The anti-sigma factor antagonist from Halanaerobiales presented a chemically mixed site, in which nonpolar side chains lay among serines, lysines and acidic residues on helices and loops. A binder had to cover the nonpolar surface without stripping water from polar groups and leaving them unpaired. The starting design was a 69-residue minibinder that met this site with two helices.

Target sequence: MINEPLKISLEANKAVIKFEGEVNFENSNQLKEKVKAELITNEEVDVLIIDLAQVSYLDSSGVGLLLSLFKFMQKRDGSLKVVNPNAKLKRVFDVTKMREIIPVFTDLDKALAES

Starting binder sequence: SSEEEEEERRRRDARLLRLLDKAERIFERRRERLKRAGDPEDQQIIRNIDAALEEIRELKEFIRRRMAA

The predicted pose of the binder on its target:
């Protein structure tokens, strides 16, 4: 993950970025900077979707990462959505109340349909 | 109309501030609980919570400035 380019799909004003493996304190800052770099070069994107289907672990540092990306998107009048968390990640989002701030979807098509 | 759009944005921002206040309190309570327990294994968790709190606080300040503009 750290040594690979981000997996990004662009459609009109929407970007889908797939995270893989673990999101923890060792990689969260680097992931954050890579995502921001993509958004800087793609100024038309105002809906960012982080796809967690291949993420096995995410902790408070990962919540911090998502909050930072949410803030970045708020500053450009855009939005952040999250899709496909596994049961462990859903529990992290529930106990931290992140679902009240960052919309969480169970499939990508729903996230793409909701503007 | 642009007046309706501005009003909707202000309502969304006010709601967002309330949600961020709530999240901040949850993170602060968890942080305090872990500090009281004094378990050395929780030090990295506490640092991660502190980073998230900083993001929440910065976001609240940004939203407040946007609402005041």
């Amino acid at each position: 993950m750290i040594n690979e380019p981000l997996k990004i799909s662009l459609e009109a004003n929407k970007a889908v970025i797939k995270f893989e493996g673990e999101v923890n304190f060792e990689n969260s800052n680097q992931l954050k900077e890579k995502v921001k770099a993509e958004l800087i070069t793609n100024e038309e994107v105002d809906v960012l979707i982080i796809d967690l289907a291949q993420v096995s672990y995410l902790d408070s540092s990962g919540v911090g990462l998502l909050l930072s990306l949410f803030k970045f998107m708020q500053k450009r009048d855009g939005s952040l959505k999250v899709v496909n968390p596994n049961a462990k990640l859903k529990r992290v989002f529930d106990v931290t109340k992140m679902r009240e701030i960052i919309p969480v979807f169970t499939d990508l098509d729903k996230a793409l349909a909701e503007s | 109309s642009s007046e309706e759009e501005e009003e909707e944005r202000r309502r969304r921002d006010a709601r967002l501030l309330r949600l961020l206040d709530k999240a901040e309190r949850i993170f602060e309570r968890r942080r305090e609980r872990l500090k009281r327990a004094g378990d050395p294994e929780d030090q990295q968790i506490i640092r991660n919570i502190d980073a998230a709190l900083e993001e929440i606080r910065e976001l609240k300040e940004f939203i407040r400035r946007r609402m005041a503009a």

All structures and effects on binding were computed predictions, not measurements. Each variant was made from the best design so far and compared with it. Mutated positions always refer to the binder, and target residues are identified as such.

## Variant 1

Mutating R to P at position 30 and F to N at position 62 appeared to compromise predicted binding severely. In the starting design, binder R30 on helix 1 hydrogen-bonded to target S60, and binder F62 on helix 2 lay against target Q74 and K75. The variant could not be placed reliably. Proline probably disturbed its helix, and asparagine offered less packing surface, but the two effects were not separated.

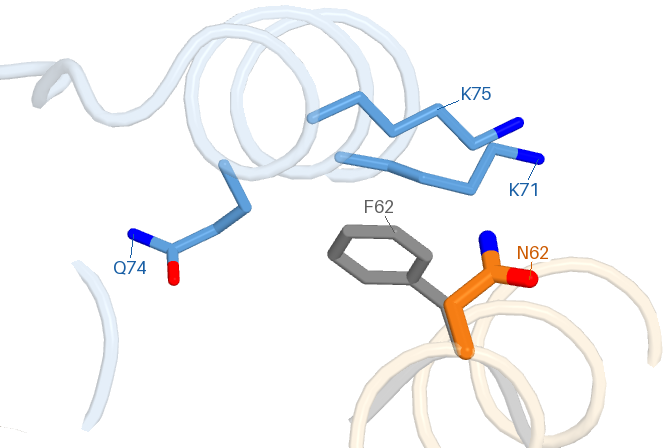
F to N at position 62, overlaid on the earlier pose, with the old side chain gray, the new one orange, and target K71, Q74 and K75 blue. Each close-up shows one of several predicted models, with close polar atoms joined by dashes; the text goes by what most predictions agree on, which may be fewer bonds.

## Variant 2

With F to A at position 27 and E to T at position 55, there was reason to expect much weaker binding. Binder F27 had covered the largely nonpolar patch of target V63, T96 and M98, while binder E55 had hydrogen-bonded to target S68 and formed a salt bridge with target K71. No dependable complex emerged, plausibly because both the aromatic ring and the negative charge were gone.

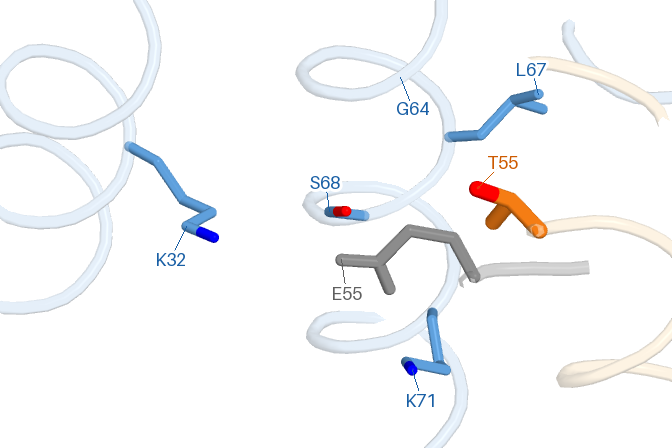
E to T at position 55, with target K32, S68 and K71.

## Variant 3

For A to S at position 52 with L to F at position 59, the computed result was a large loss of binding. The binder settled in a different pose. Position 52 exchanged light contact with target S60, G64 and L67 for a graze of target N29, and position 59 kept target F70 and K71 but lost Q74. Either larger side chain may have prevented helix 2 from seating as before.

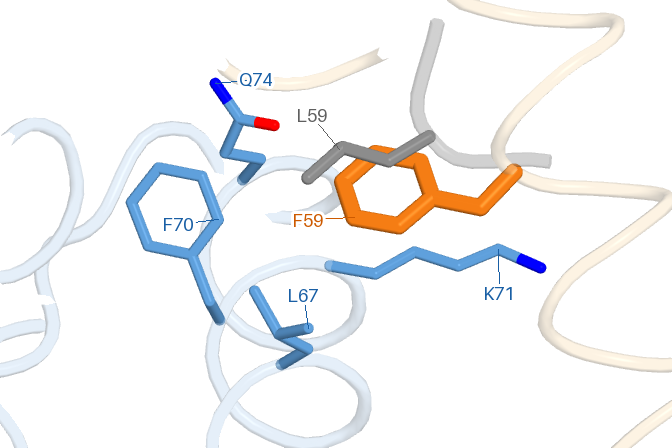
L to F at position 59, with target L67, F70, K71 and Q74.

## Variant 4

The mutations E to P at position 55 and L to E at position 59 sharply reduced predicted affinity. The original residues had together engaged target S68, F70, K71 and Q74, whereas the variant had no well-defined placement. Proline lacks the backbone NH that a helix uses, and glutamate beside target F70 would probably be costly to bury.

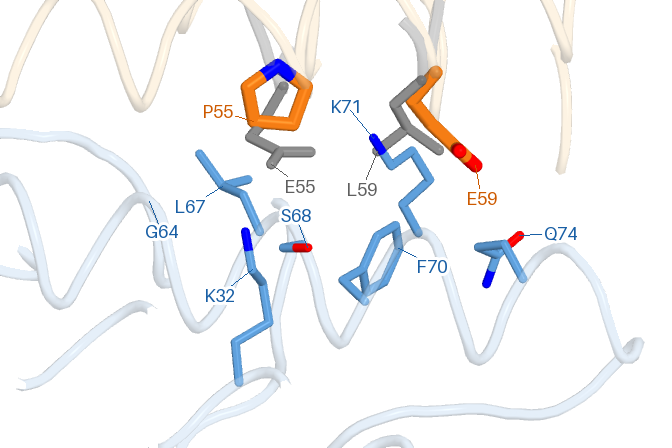
E to P at position 55 and L to E at position 59, overlaid on the earlier pose, with target S68, F70 and K71.

## Variant 5

Binding was modelled for K to A at position 22 with R to I at position 47, and the pair helped. Binder K22 gave up its salt bridge with target E100, and position 47 made no persistent target contact before or after. The contacts did not explain the gain, although they suggested that this salt bridge was dispensable. This variant became the best design so far, and both mutations were carried forward.

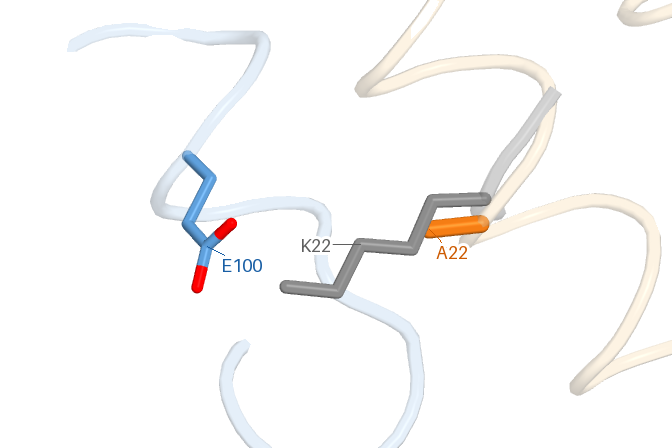
K to A at position 22, with target E100.

## Variant 6

In the predictions, L to W at position 16 with Q to W at position 44 appeared roughly neutral. Binder W16 kept the contact with target F70 and extended to Q74 and I101, while binder W44 rested on target F25 as glutamine had. Other contacts shifted, and binder E55 lost its salt bridge with target K71. Gains and losses may have cancelled, and neither mutation was kept.

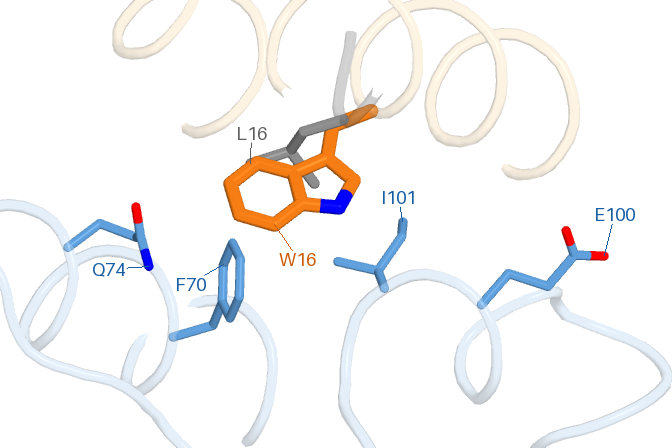
L to W at position 16, with target F70, Q74 and I101.

## Variant 7

Changing A to N at position 23 and N to D at position 48 gave reason to expect weaker binding. Binder A23 had only brushed the target, whereas N23 hydrogen-bonded to the backbone of target T96 and met target I101. Position 48 stayed against target S60 and S61 but now held a negative charge near target D59. That repulsion may have outweighed the new hydrogen bond.

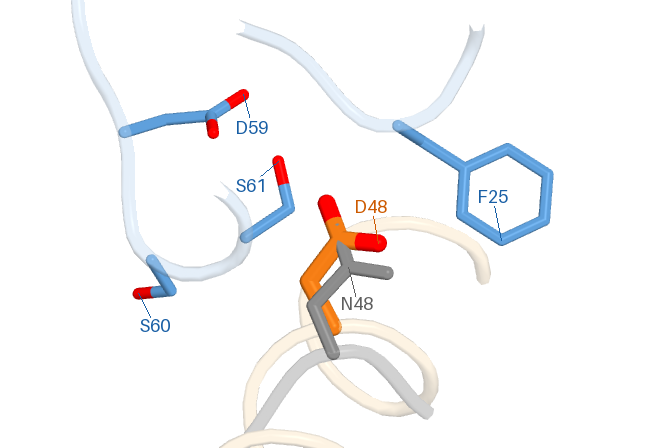
N to D at position 48, with target D59, S60 and S61.

## Variant 8

When R to Y at position 15 and F to Y at position 62 were examined, predicted binding fell far below that of the best design so far. Binder R15 had only grazed target E100, while binder F62 had covered target Q74 and K75. The variant's orientation was uncertain, so no new contacts could show whether the added hydroxyl or the lost arginine mattered more.

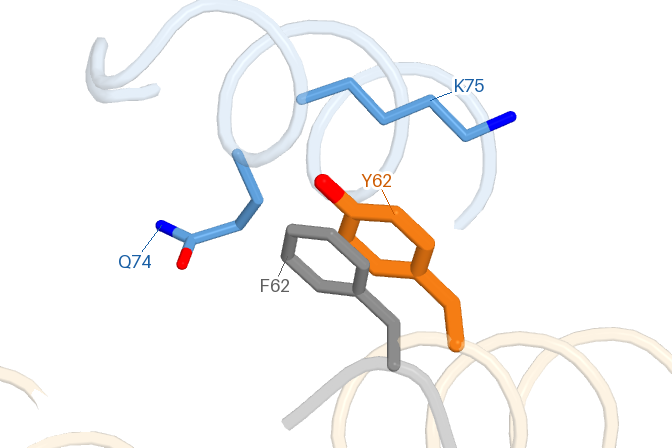
F to Y at position 62, with target Q74 and K75.

## Variant 9

The mutations L to R at position 16 and I to L at position 26 greatly lowered computed affinity. Binder R16 retained target F70 and added a hydrogen bond to target Q74, while position 26 moved from target K97 to V95. Helix 2 also gained contacts with target F25, D59 and S60. These contacts did not account for the loss.

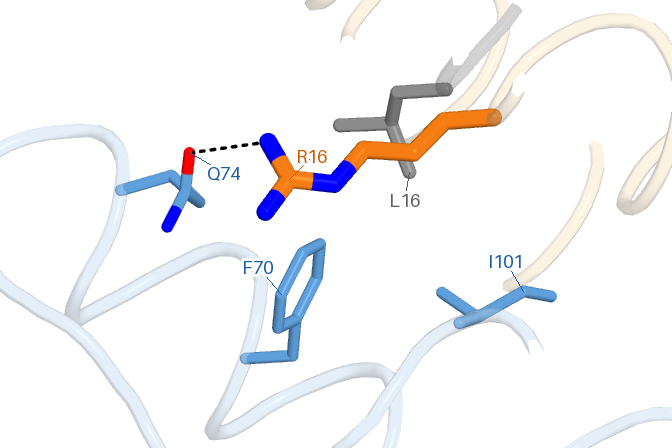
L to R at position 16, with target F70, Q74 and I101.

## Variant 10

Predicted binding was evaluated for L to F at position 16 with A to R at position 52, and it suffered badly. Binder L16 had leaned on target F70, and binder A52 had sat close to target S60, G64 and L67. No reliable arrangement was found. Because position 16 had accommodated tryptophan in variant 6, crowding by arginine seemed the likelier cause.

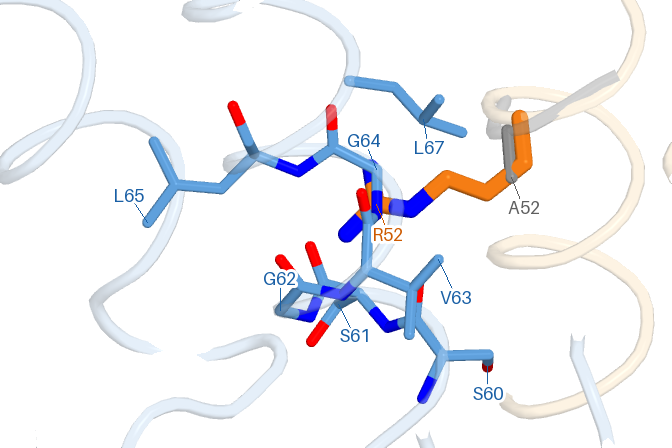
A to R at position 52, overlaid on the earlier pose, with target S60, G64 and L67.

## Variant 11

Together, L to A at position 16 and A to T at position 52 appeared to weaken modelled binding greatly. Binder A16 no longer reached target F70. Binder T52 pressed against target G64 and hydrogen-bonded to the backbone of target S60, while binder N48 lost its packing on that serine. Reduced nonpolar cover, or a branched residue in a narrow space, may have outweighed the added contacts.

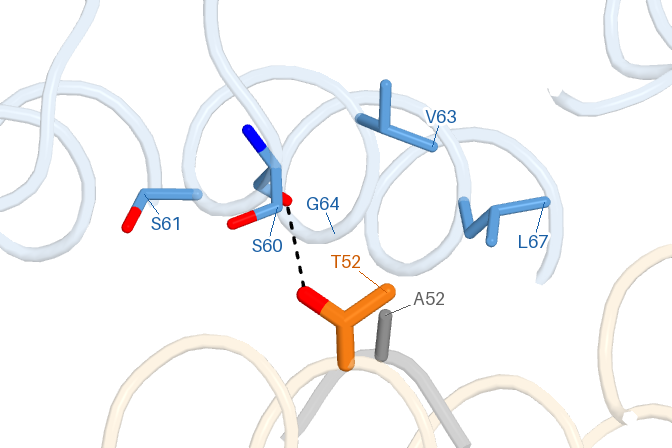
A to T at position 52, with target S60, G64 and L67.

## Variant 12

With E to Q at position 55 and F to D at position 62, binding was expected to be far weaker. The complex was too uncertain for new contacts to be assigned. Glutamine preserved the size of binder E55 but not the charge that had paired with target K71, and aspartate removed the ring that had lain along target Q74 and K75. Either could have contributed.

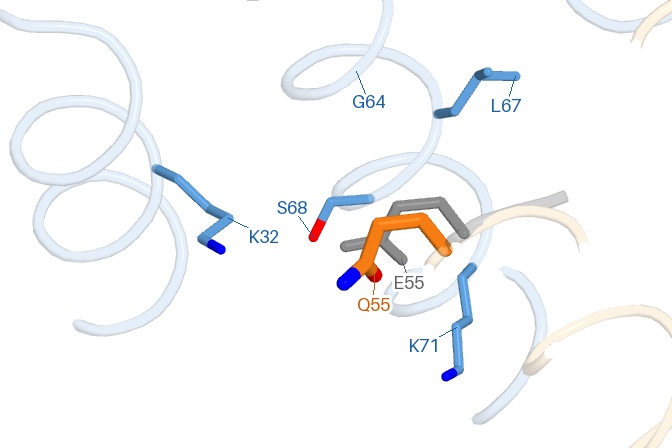
E to Q at position 55, with target K32, S68 and K71.

## Variant 13

For N to Y at position 48 with E to Y at position 58, the prediction was a large loss of binding. Binder N48 had fitted against target S60 and S61, and binder E58 had formed a salt bridge with target K71. The variant found no convincing placement, perhaps because one tyrosine was too bulky or because the other removed a complementary charge.

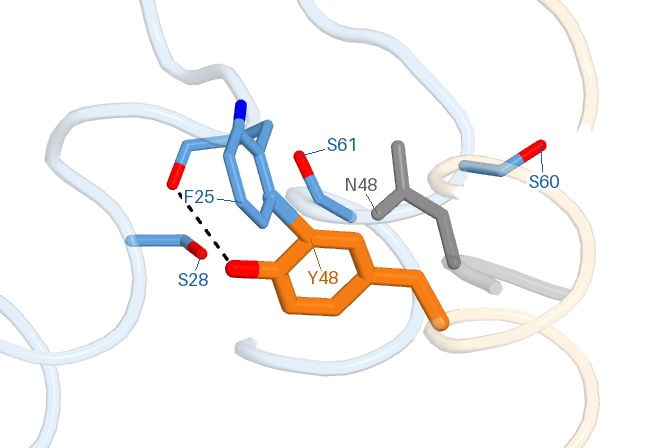
N to Y at position 48, with target F25, S60 and S61.

## Variant 14

The mutations E to Y at position 55 and R to K at position 66 cut predicted affinity steeply. Binder E55 had engaged target S68 and K71, and binder R66 had hydrogen-bonded to both the backbone and side chain of target Q74. No trustworthy pose remained. Tyrosine could not supply the salt bridge, and lysine may not have reproduced arginine's hydrogen-bonding geometry.

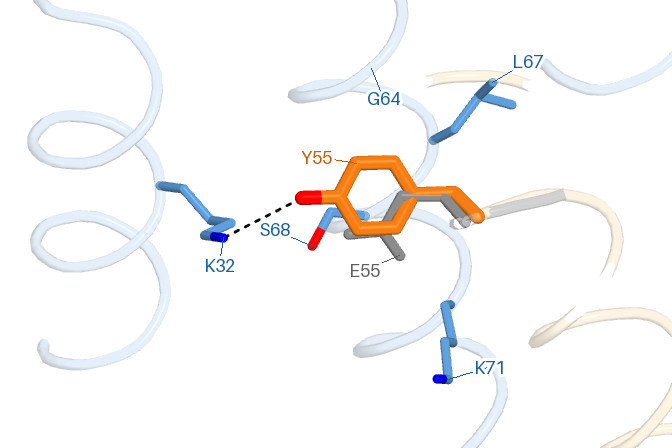
E to Y at position 55, with target K32, S68 and K71.

## Variant 15

Binding was computed for F to S at position 62 with R to T at position 66, and the pair hurt it greatly. Both original residues had held target Q74, one by packing and the other by hydrogen bonds. The variant's position on the target was unresolved. The shorter side chains probably left this end of helix 2 poorly anchored.

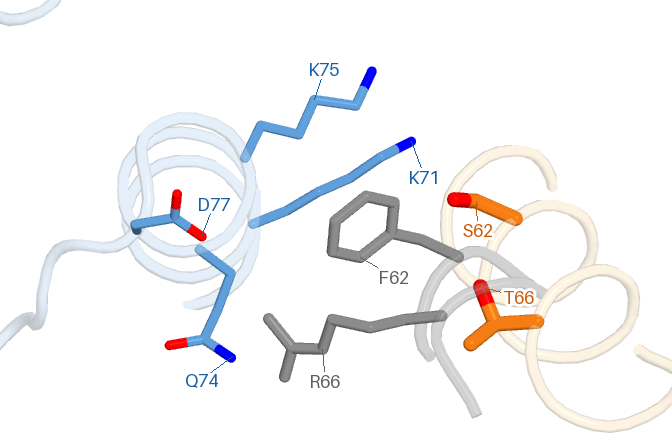
F to S at position 62 and R to T at position 66, with target Q74 and K75.

## Variant 16

Mutating L to K at position 19 and L to F at position 20 appeared to leave predicted binding about the same. Binder K19 preserved packing against target E100 and I101 and added a hydrogen bond to the E100 backbone. Binder F20 kept target I101 and also reached L67 and F70. This part of helix 1 seemed accommodating, but the extra contacts brought no clear benefit and neither mutation was retained.

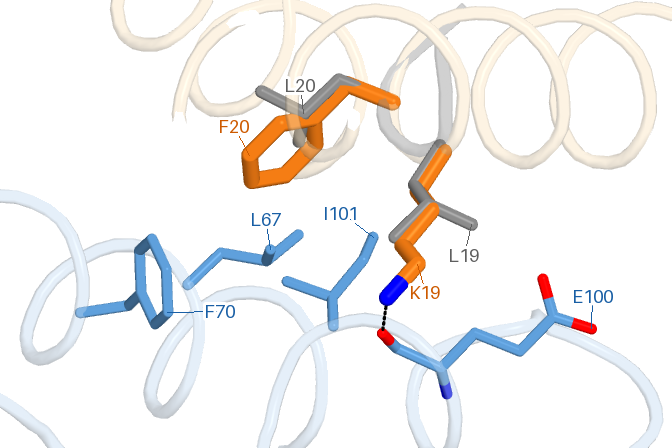
L to K at position 19 and L to F at position 20, with target L67, F70, E100 and I101.

## Variant 17

With K to V at position 35 and A to I at position 51, there was reason to expect stronger binding. Neither original residue had made lasting target contact, nor did binder V35, but binder I51 settled against target F25 and S61. Nearby, binder I47 now met target F25, binder N48 hydrogen-bonded to target D59, and binder A52 rested on target S60. Binder E55 lost its salt bridge with target K71 and was paired with target K32 in this structure.

Nonpolar cover around target F25 was a plausible source of the gain, although the two mutations were not tested separately. Both were carried forward in the new best design so far.

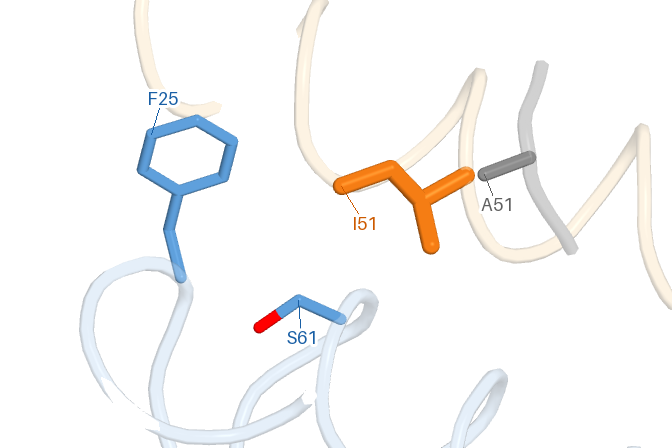
A to I at position 51, with target F25 and S61.

## Variant 18

Examination of N to K at position 48 with E to S at position 55 showed a large predicted loss relative to the best design so far. Binder N48 had contacted target D59, S60 and S61, and binder E55 had engaged target K32, G64 and S68. The variant could not be positioned with confidence. Lysine may have been too long despite complementing the charge of target D59, and serine could form no salt bridge.

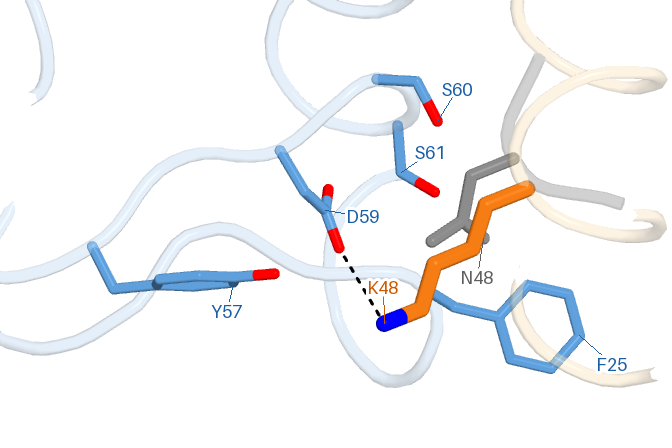
N to K at position 48, with target D59, S60 and S61.

## Variant 19

The mutations E to D at position 55 and F to Y at position 62 strongly reduced modelled affinity. Binder D55 formed salt bridges with target K32 and K71 and a hydrogen bond to target S68, but no longer lay against target G64. Binder Y62 kept target K75 while losing K71 and Q74. Binder L20 also lost target I101, and binder N48 lost its hold on target D59 and S60. These conservative changes may have shifted the fit across the interface.

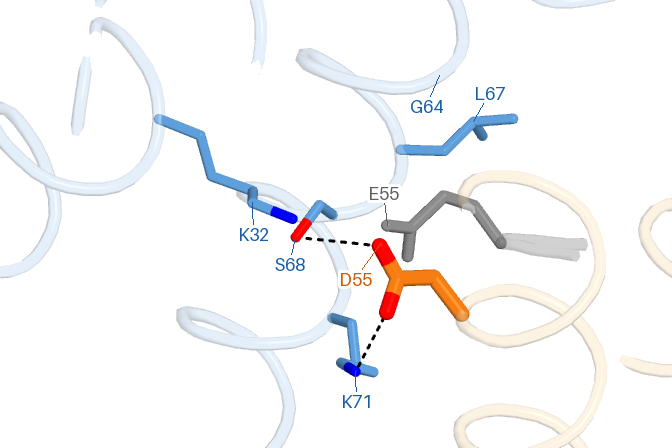
E to D at position 55, with target K32, G64, S68 and K71.

## Final design and interface requirements

The best design overall was variant 17, with predicted binding far better than that of the starting design. It carried K to A at position 22, K to V at position 35, R to I at position 47 and A to I at position 51.

Final binder sequence: SSEEEEEERRRRDARLLRLLDAAERIFERRRERLVRAGDPEDQQIIINIDIALEEIRELKEFIRRRMAA

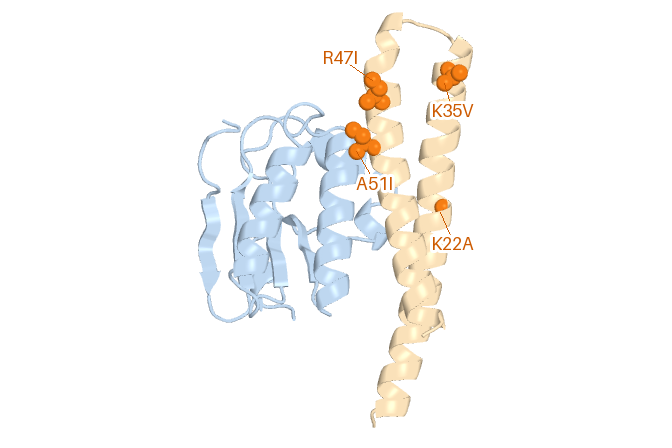
The whole final complex, with the target pale blue, the binder pale orange, and side chains that differ from the start as orange spheres.

Because mutations always came in pairs, preferences at single positions remained inferences. On helix 1, the predictions favored a nonpolar face: binder L16, L19 and L20 over the region of target F70 and I101, binder I26 against target K97, and binder F27 on target V63 and T96. Tryptophan at position 16, lysine at 19 and phenylalanine at 20 were tolerated in the pairs tried, without clear benefit.

On helix 2, the predictions favored isoleucines at positions 47 and 51 around target F25, a neutral asparagine at 48 beside target D59, and a small alanine at 52 against target S60. Farther along, the preferred design had aliphatic residues at 56 and 59 over target L67 and F70, glutamates at 55 and 58 facing target K32 and K71, and phenylalanine at 62 with arginine at 66 holding target Q74.

The predictions disfavored proline within either helix, negative charge near target D59, and larger side chains at positions 48 and 52. Every variant that replaced binder E55 or F62 also fared far worse, even with a close chemical relative. Added contacts alone were a poor guide, and the predictions favored extending nonpolar cover at target F25 while keeping these closely fitted residues in place.